Student: Which surface of the target does this binder cover?

Tutor: The target is a bacterial nucleotidyl transferase of the AbiEii/AbiGii toxin family. Two helices of the 83-residue minibinder lie across its strands, nearby loops and the side of a helix, while the binder's tail reaches into a neighboring pocket. All structures and binding outcomes here are computed predictions, not assay results.

Student: The target sequence is: MTNILRNNLFPKEIHTLLRTLSNVGFFDRSTLIGSWVMPIFQEIYHATYVLKTLDVDFAVHVAHSNSCLRADLEQIITSLGFVDYVSAGGVQKFSSGGYEVEFIAHRKGSRNDDAMQVREWNIVAQPLPLISLLLDFSEEALLDDFIIRYPVPEAFFIHKLIVAQKRRSPAKQSKDLEQCAVLMNILRDDPLLHIMESVRLGRGTKGHLRTSCTALNFPLHRLGL

The starting binder is: NEFAEQAEEVRQLLLAGADPEEALRMLREIQLAARAYAREHGYTDEAHEAKEAIIHAQYTAYRLLIIRNGGSSGDDSDSDSDY

The two are predicted to dock like this:
Amino acid sequence: MTNILRNNLFPKEIHTLLRTLSNVGFFDRSTLIGSWVMPIFQEIYHATYVLKTLDVDFAVHVAHSNSCLRADLEQIITSLGFVDYVSAGGVQKFSSGGYEVEFIAHRKGSRNDDAMQVREWNIVAQPLPLISLLLDFSEEALLDDFIIRYPVPEAFFIHKLIVAQKRRSPAKQSKDLEQCAVLMNILRDDPLLHIMESVRLGRGTKGHLRTSCTALNFPLHRLGL
Amino acid sequence: NEFAEQAEEVRQLLLAGADPEEALRMLREIQLAARAYAREHGYTDEAHEAKEAIIHAQYTAYRLLIIRNGGSSGDDSDSDSDY
């Protein structure tokens, strides 16, 4: 069963962006991530959260051998009225009406790759660790007449527990943990354990999970730790 | 690759002390020209090389602006996205 979202779930600018991305097939393998997923969790799973960001983030799937342009998102997004620019680290961002749009790709290995061209979409993404978690454990919902993809709550939760311990800003760490706290009451045990068994996290990453779980008073046995 | 060479030239001027704000203006002009060329002639390997060189030079300019404003090259408010 495809989840169905109310048509006015997102502000007009974000709704139009999501429709445009969906229409070119972006959500076939790529996902909306970050804080803008929380309204979806509120709609489907009743996890109440007050959104306080203008940053809109997407995890982009990168095919191993596919270098053919599928759609020129740089041109498409700027034609919607966004202005693109390059931030520190070489990351492409798109700005309009206070909203900031960014694309993130899974970083393979420990090599220092500051920015990654994604030729399929003609964009530049920030490579970050563990983004494949959000891509591999995702689901779809119908918004208006188009499909969007987003991580399942359990993948979002696990990822945020880890990211919280990597933040330079205490305010951003607190926001990550607040989102985790909101989700604690709606997590399903079987998906949670399945993801943990599938991703085979390293010792250091498991340490981050334990630290965040301690802060939230979340029982480690629910993660199989 | 004419666009990649132009972008690298600006990056070298930055490393030699050129004003980062002027360099960013120059790089934007190169970027727009490279986009127009790729749109007309296709997104070839050369077009992707040009884009990479332009972004690399822009990154250099932004790092230098952060340093000029009293920040460190590692103190980047934009690097901690809300993902």

Each trial edits the parent, the best binder so far. Binder Arg35 forms salt bridges with target Glu74 and Asp84. Does Arg35Asn bind more poorly, as my colleague thinks?

Tutor: Yes, predicted binding is weaker, and no reliable pose emerges. A short, neutral asparagine probably cannot replace those bridges.

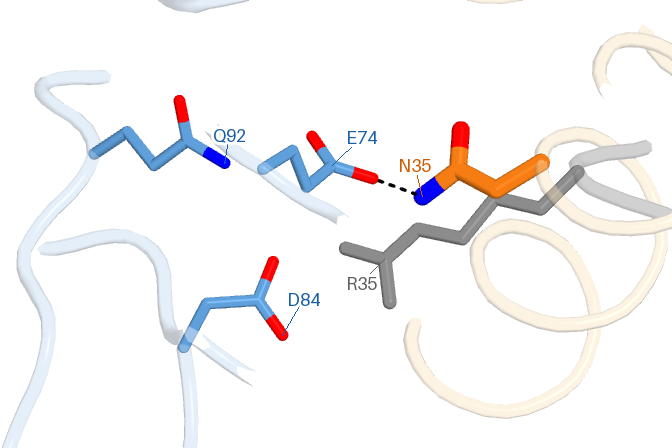
Arg35Asn near target Glu74 and Asp84, with the old side chain gray, the new one orange and target residues blue. These views use one predicted model apiece and draw its polar contacts as dashes; the text follows the consensus of the predictions, so the two can differ.

Student: Does Arg35Gln, replacing the same bridging arginine, compromise recognition?

Tutor: Yes, predicted recognition suffers, again without a dependable pose. Glutamine is longer but still neutral, suggesting that charge matters.

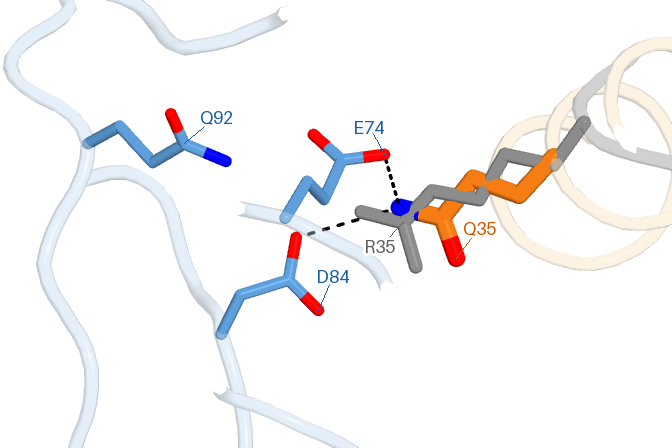
Arg35Gln near target Glu74 and Asp84.

Student: Binder Tyr83 rests against target Asp57, Ile104, Leu128, His159 and Val163. Your call on Tyr83Gln: keep, cut or indifferent?

Tutor: Indifferent; modelled binding is flat, and a tie leaves the parent in place. Glutamine still meets target Leu128 and Val163 and hydrogen-bonds to His159 and the Gly34 backbone, perhaps offsetting the lost ring.

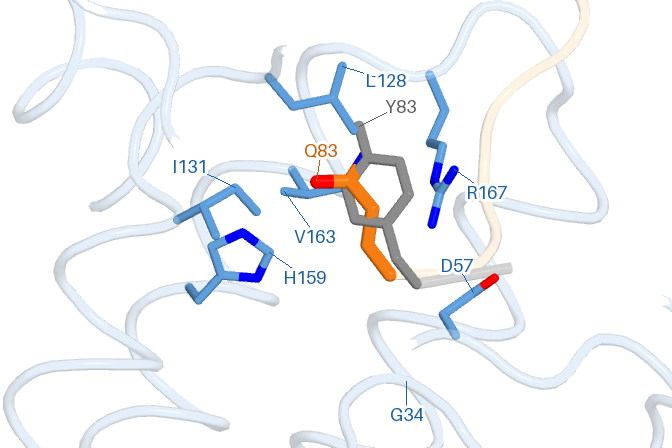
Tyr83Gln among target Gly34, Asp57, Leu128, His159 and Val163.

Student: Binder Ile66 grazes target Ala88. Is Ile66Val weaker, as my colleague suspects?

Tutor: No, predicted binding is comparable. Valine makes no lasting contact, so that touch probably contributes little.

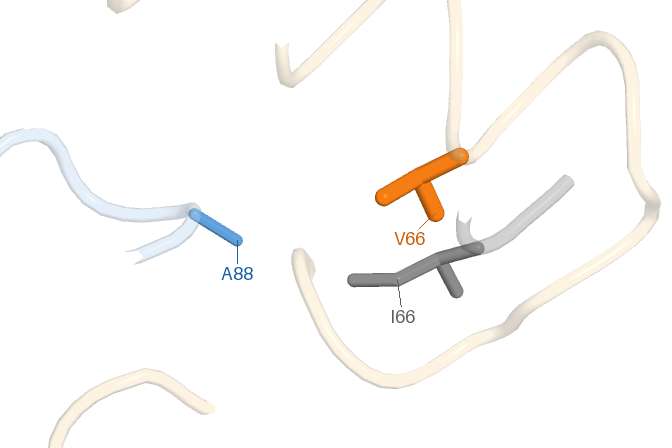
Ile66Val near target Ala88.

Student: Binder Glu52 only brushes target Gln117. Does Glu52Val impair recognition?

Tutor: Yes, computed recognition worsens, and the pose becomes uncertain. So slight a contact does not explain the loss.

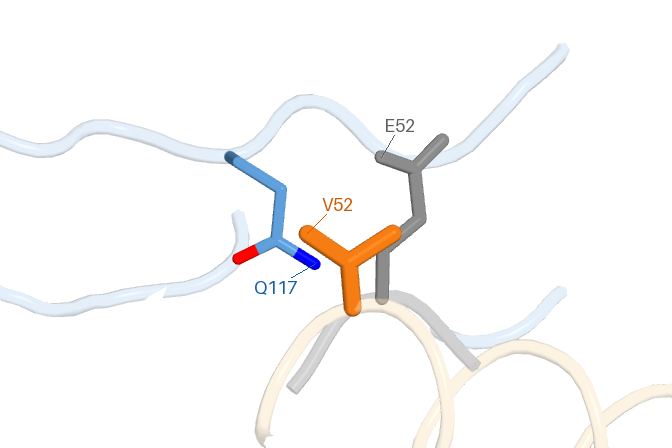
Glu52Val near target Gln117.

Student: Binder Ser81 hydrogen-bonds to target Glu102 and, through its backbone, Arg167. Keep or cut Ser81His, or is it indifferent?

Tutor: Indifferent; expected binding holds level. Histidine retains both bonds and leans on target Gln126 and Leu128, but neighboring tail residues lose contacts, possibly cancelling any gain.

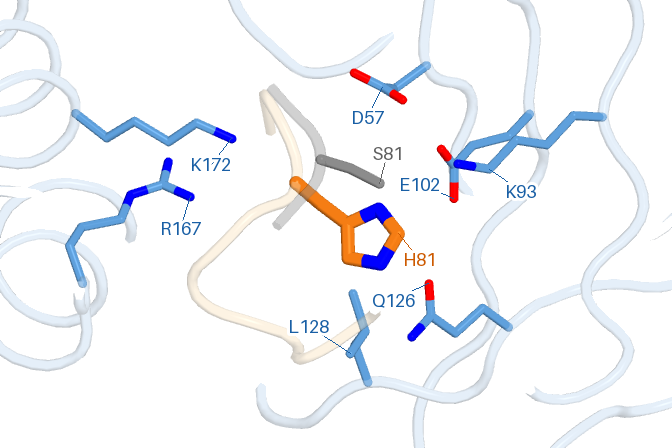
Ser81His among target Glu102, Gln126, Leu128 and Arg167.

Student: Binder Ser79 scarcely reaches target Gln126. My colleague thinks Ser79Tyr binds more poorly. Does it?

Tutor: No, predicted binding is similar. Tyrosine lies against target Pro129, Val163 and Lys166, with a backbone bond to Arg167. Extra contacts may be worth little on a presumably flexible tail.

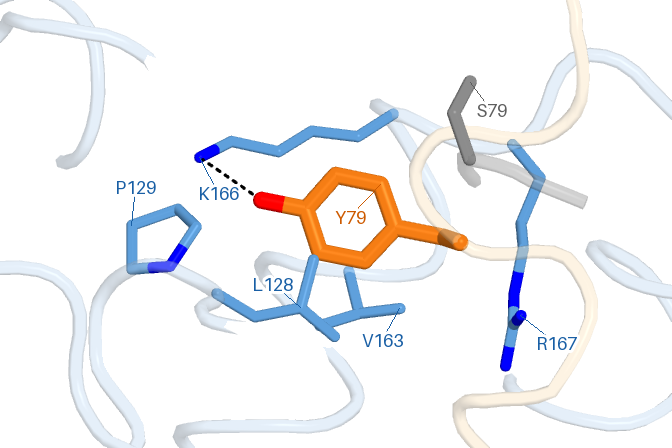
Ser79Tyr near target Pro129, Val163 and Lys166, with the old binder overlaid on the new pose.

Student: Binder Arg39 touches and hydrogen-bonds to target Gln75. Does Arg39Asp compromise recognition?

Tutor: Yes, modelled recognition declines, with no trustworthy pose. Aspartate is shorter, and the target's nearby Asp72 and Glu74 may repel it.

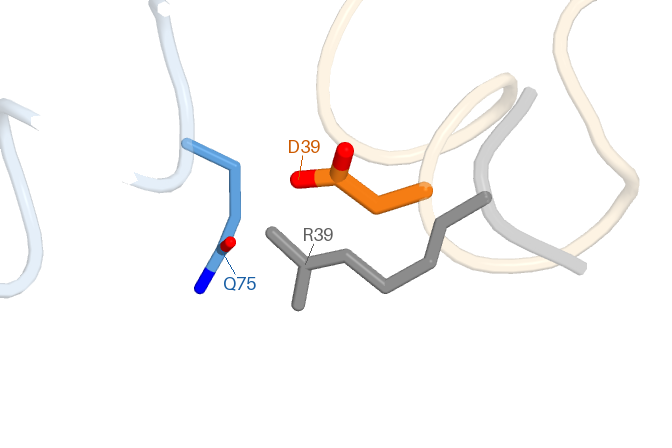
Arg39Asp near target Gln75.

Student: Binder Lys51 forms a salt bridge with target Glu74, hydrogen-bonds to Asn122 and touches Gln117. What is your call on Lys51Ser?

Tutor: Cut; predicted binding worsens, and the binder cannot be placed reliably. Serine likely lacks the reach and charge these partners need.

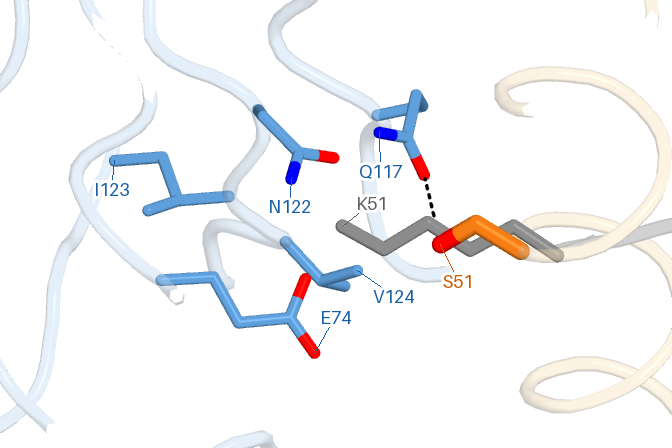
Lys51Ser among target Glu74, Gln117 and Asn122.

Student: Binder Asp78 has no stable partner on the target. Does Asp78Leu weaken binding, as my colleague expects?

Tutor: No, computed binding is comparable. Leucine finds no partner either, which may be why.

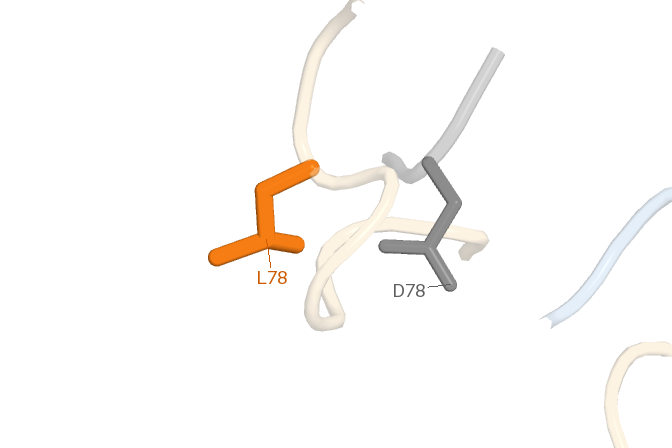
Asp78Leu, with the old binder overlaid on the new pose and no target residue close enough to draw.

Student: Back at binder Ser79, which skims target Gln126, does Ser79Asp harm recognition?

Tutor: No, predicted recognition is essentially unaffected. Aspartate hydrogen-bonds with target Arg167, Arg168 and Ser169, while binder Arg39 loses its bond to target Gln75, perhaps an even trade.

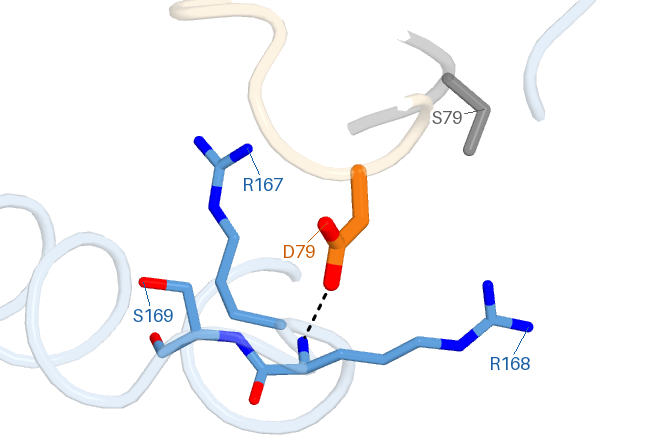
Ser79Asp near target Arg167, Arg168 and Ser169, with the old binder overlaid on the new pose.

Student: Binder Tyr62 sits against target Val86 and Ser87, hydrogen-bonding to the Val86 backbone. Tyr62Trp: keep, cut or indifferent?

Tutor: Keep; predicted binding improves, and this becomes the parent. Tryptophan covers target Ser87 and Ala88 without that bond. Its broader ring probably suits this stretch where strand turns into loop.

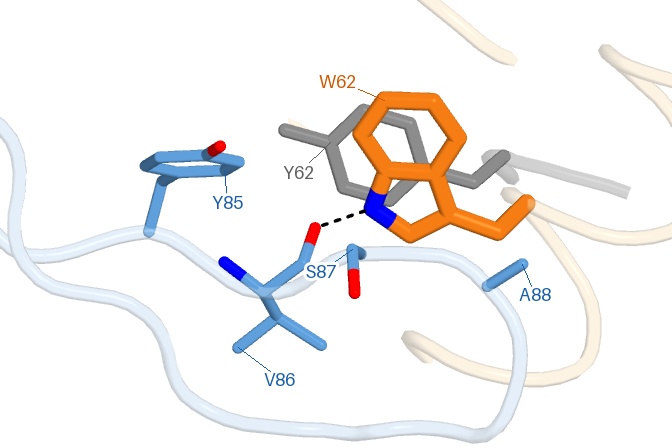
Tyr62Trp beside target Val86, Ser87 and Ala88.

Student: Trp62Phe replaces that ring over target Ser87 and Ala88. Is it a poorer binder than the new parent, as my colleague believes?

Tutor: Yes, modelled binding is weaker, so Trp62 stays. Phenylalanine touches target Val86, Ser87 and Ala88, so the contacts alone do not explain it; ring size may matter.

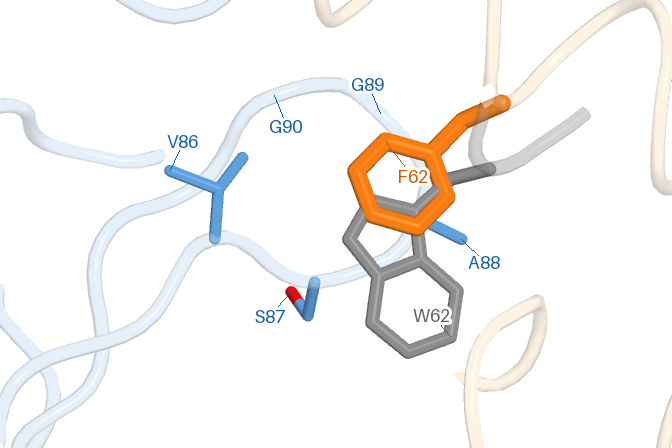
Trp62Phe beside target Val86, Ser87 and Ala88.

Student: In this parent, binder Arg39 rests on target Gln75. Does Arg39Leu compromise recognition?

Tutor: Yes, predicted recognition falls, although leucine keeps that contact. Like aspartate, it removes a positive charge near target acids, the likely common cause.

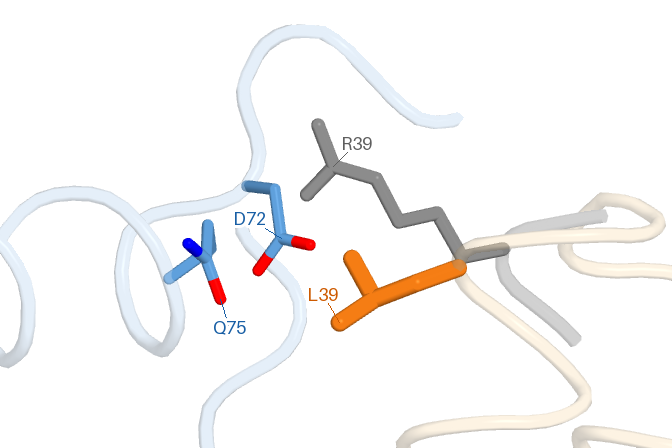
Arg39Leu near target Asp72 and Gln75.

Student: Binder His48 hydrogen-bonds to target Gln117 and lies against Arg119. Your call on His48Glu?

Tutor: Cut; predicted binding is far worse, with no credible pose. Despite target Arg119's positive charge, this spot seems to want a ring rather than an acid.

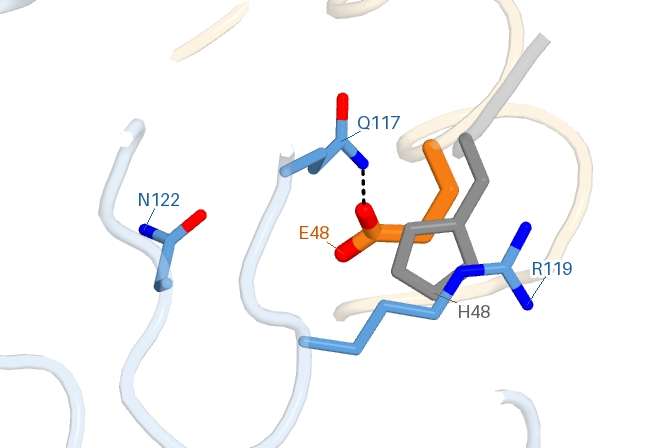
His48Glu among target Gln117, Arg119 and Asn122.

Student: His48Trp replaces the same histidine beside target Gln117 and Arg119. My colleague expects poorer binding. Do you agree?

Tutor: No, it is predicted to bind far more strongly and becomes the parent. Tryptophan spreads across target Leu69, Gln117, Arg119 and Asn122, probably burying more surface than histidine or glutamate can.

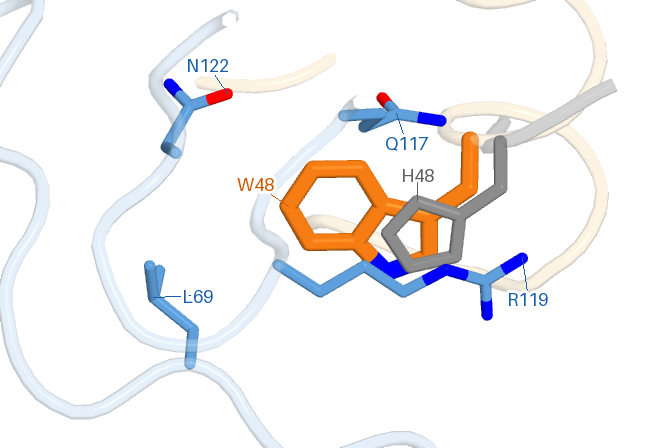
His48Trp among target Leu69, Gln117, Arg119 and Asn122.

Student: Binder Tyr59 now contacts target Gly89 and Asp114. Does Tyr59Lys impair recognition?

Tutor: No, computed recognition improves, and the edit carries forward. Lysine runs along target Gly89 and Gly90 and forms a salt bridge with Asp114, the likely benefit. Binder Asp78 also gains hydrogen bonds to target Ser87 and Gly89, while binder His56 loses its bond to target Asp114.

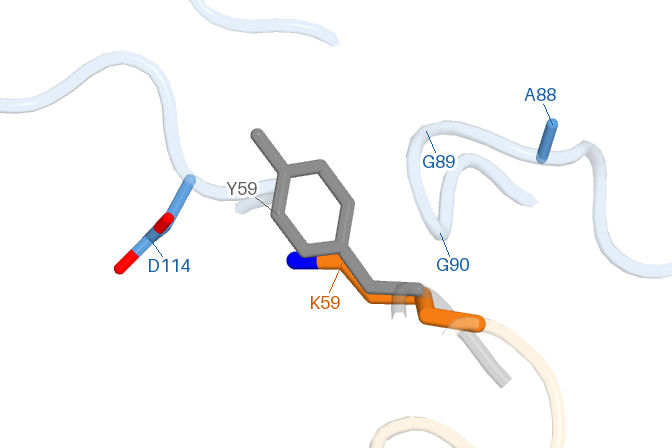
Tyr59Lys near target Gly89, Gly90 and Asp114.

Student: Binder Asp76 has only a glancing contact with target Arg168. Asp76Leu: keep, cut or indifferent?

Tutor: Indifferent; predicted binding is flat, so the parent stands. Leucine has no persistent target contact, suggesting this position contributes little.

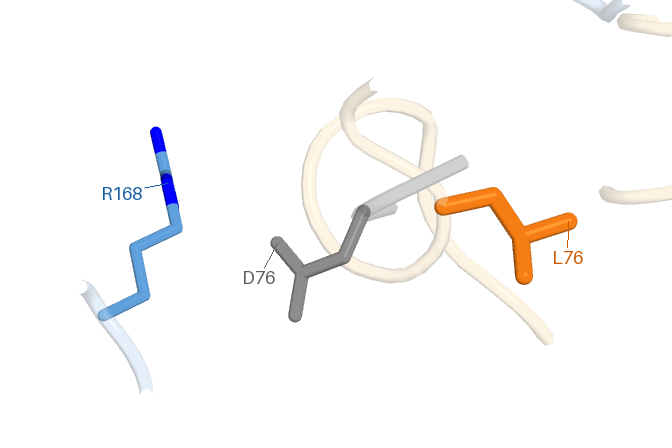
Asp76Leu near target Arg168.

Student: Which design ranks best overall?

Tutor: The one combining Tyr62Trp, His48Trp and Tyr59Lys, predicted to bind far better than the start, with a confidently modelled interface. Its sequence is: NEFAEQAEEVRQLLLAGADPEEALRMLREIQLAARAYAREHGYTDEAWEAKEAIIHAQKTAWRLLIIRNGGSSGDDSDSDSDY

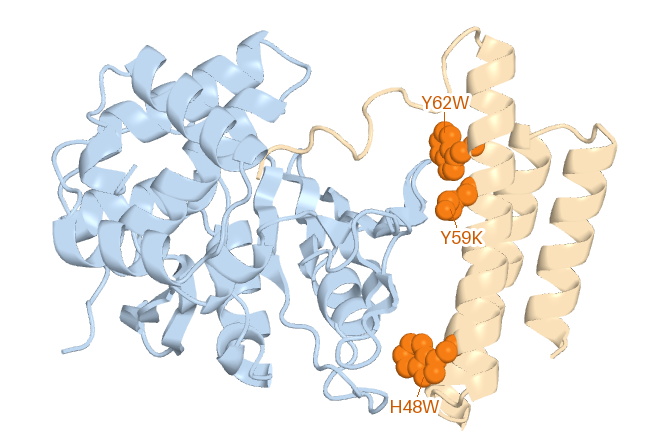
The final complex, with the target pale blue, the binder pale orange and side chains that differ from the start as orange spheres.

Student: So what does this target want from a binder?

Tutor: The predictions favor an interface carried by the helices, with long, positive side chains facing target acids. In the best design, binder Arg35 pairs with target Glu74 and Asp84, binder Arg39 with target Asp72 and Glu74, binder Lys51 with target Glu74, and binder Lys59 with target Asp114.

They also favor tryptophan at binder position 48, against target Gln117, Arg119 and Asn122, and at position 62, by target Val86 and Ala88. Binder Glu52, which hydrogen-bonds to target Gln117 in that design, is worth retaining. The tail tolerates every edit tried, but extra contacts there bring no predicted gain.

In the binder, the predictions argue against removing the positive charge at 35, 39 or 51, placing valine at 52, shrinking Trp62 to phenylalanine and, above all, putting glutamate at 48.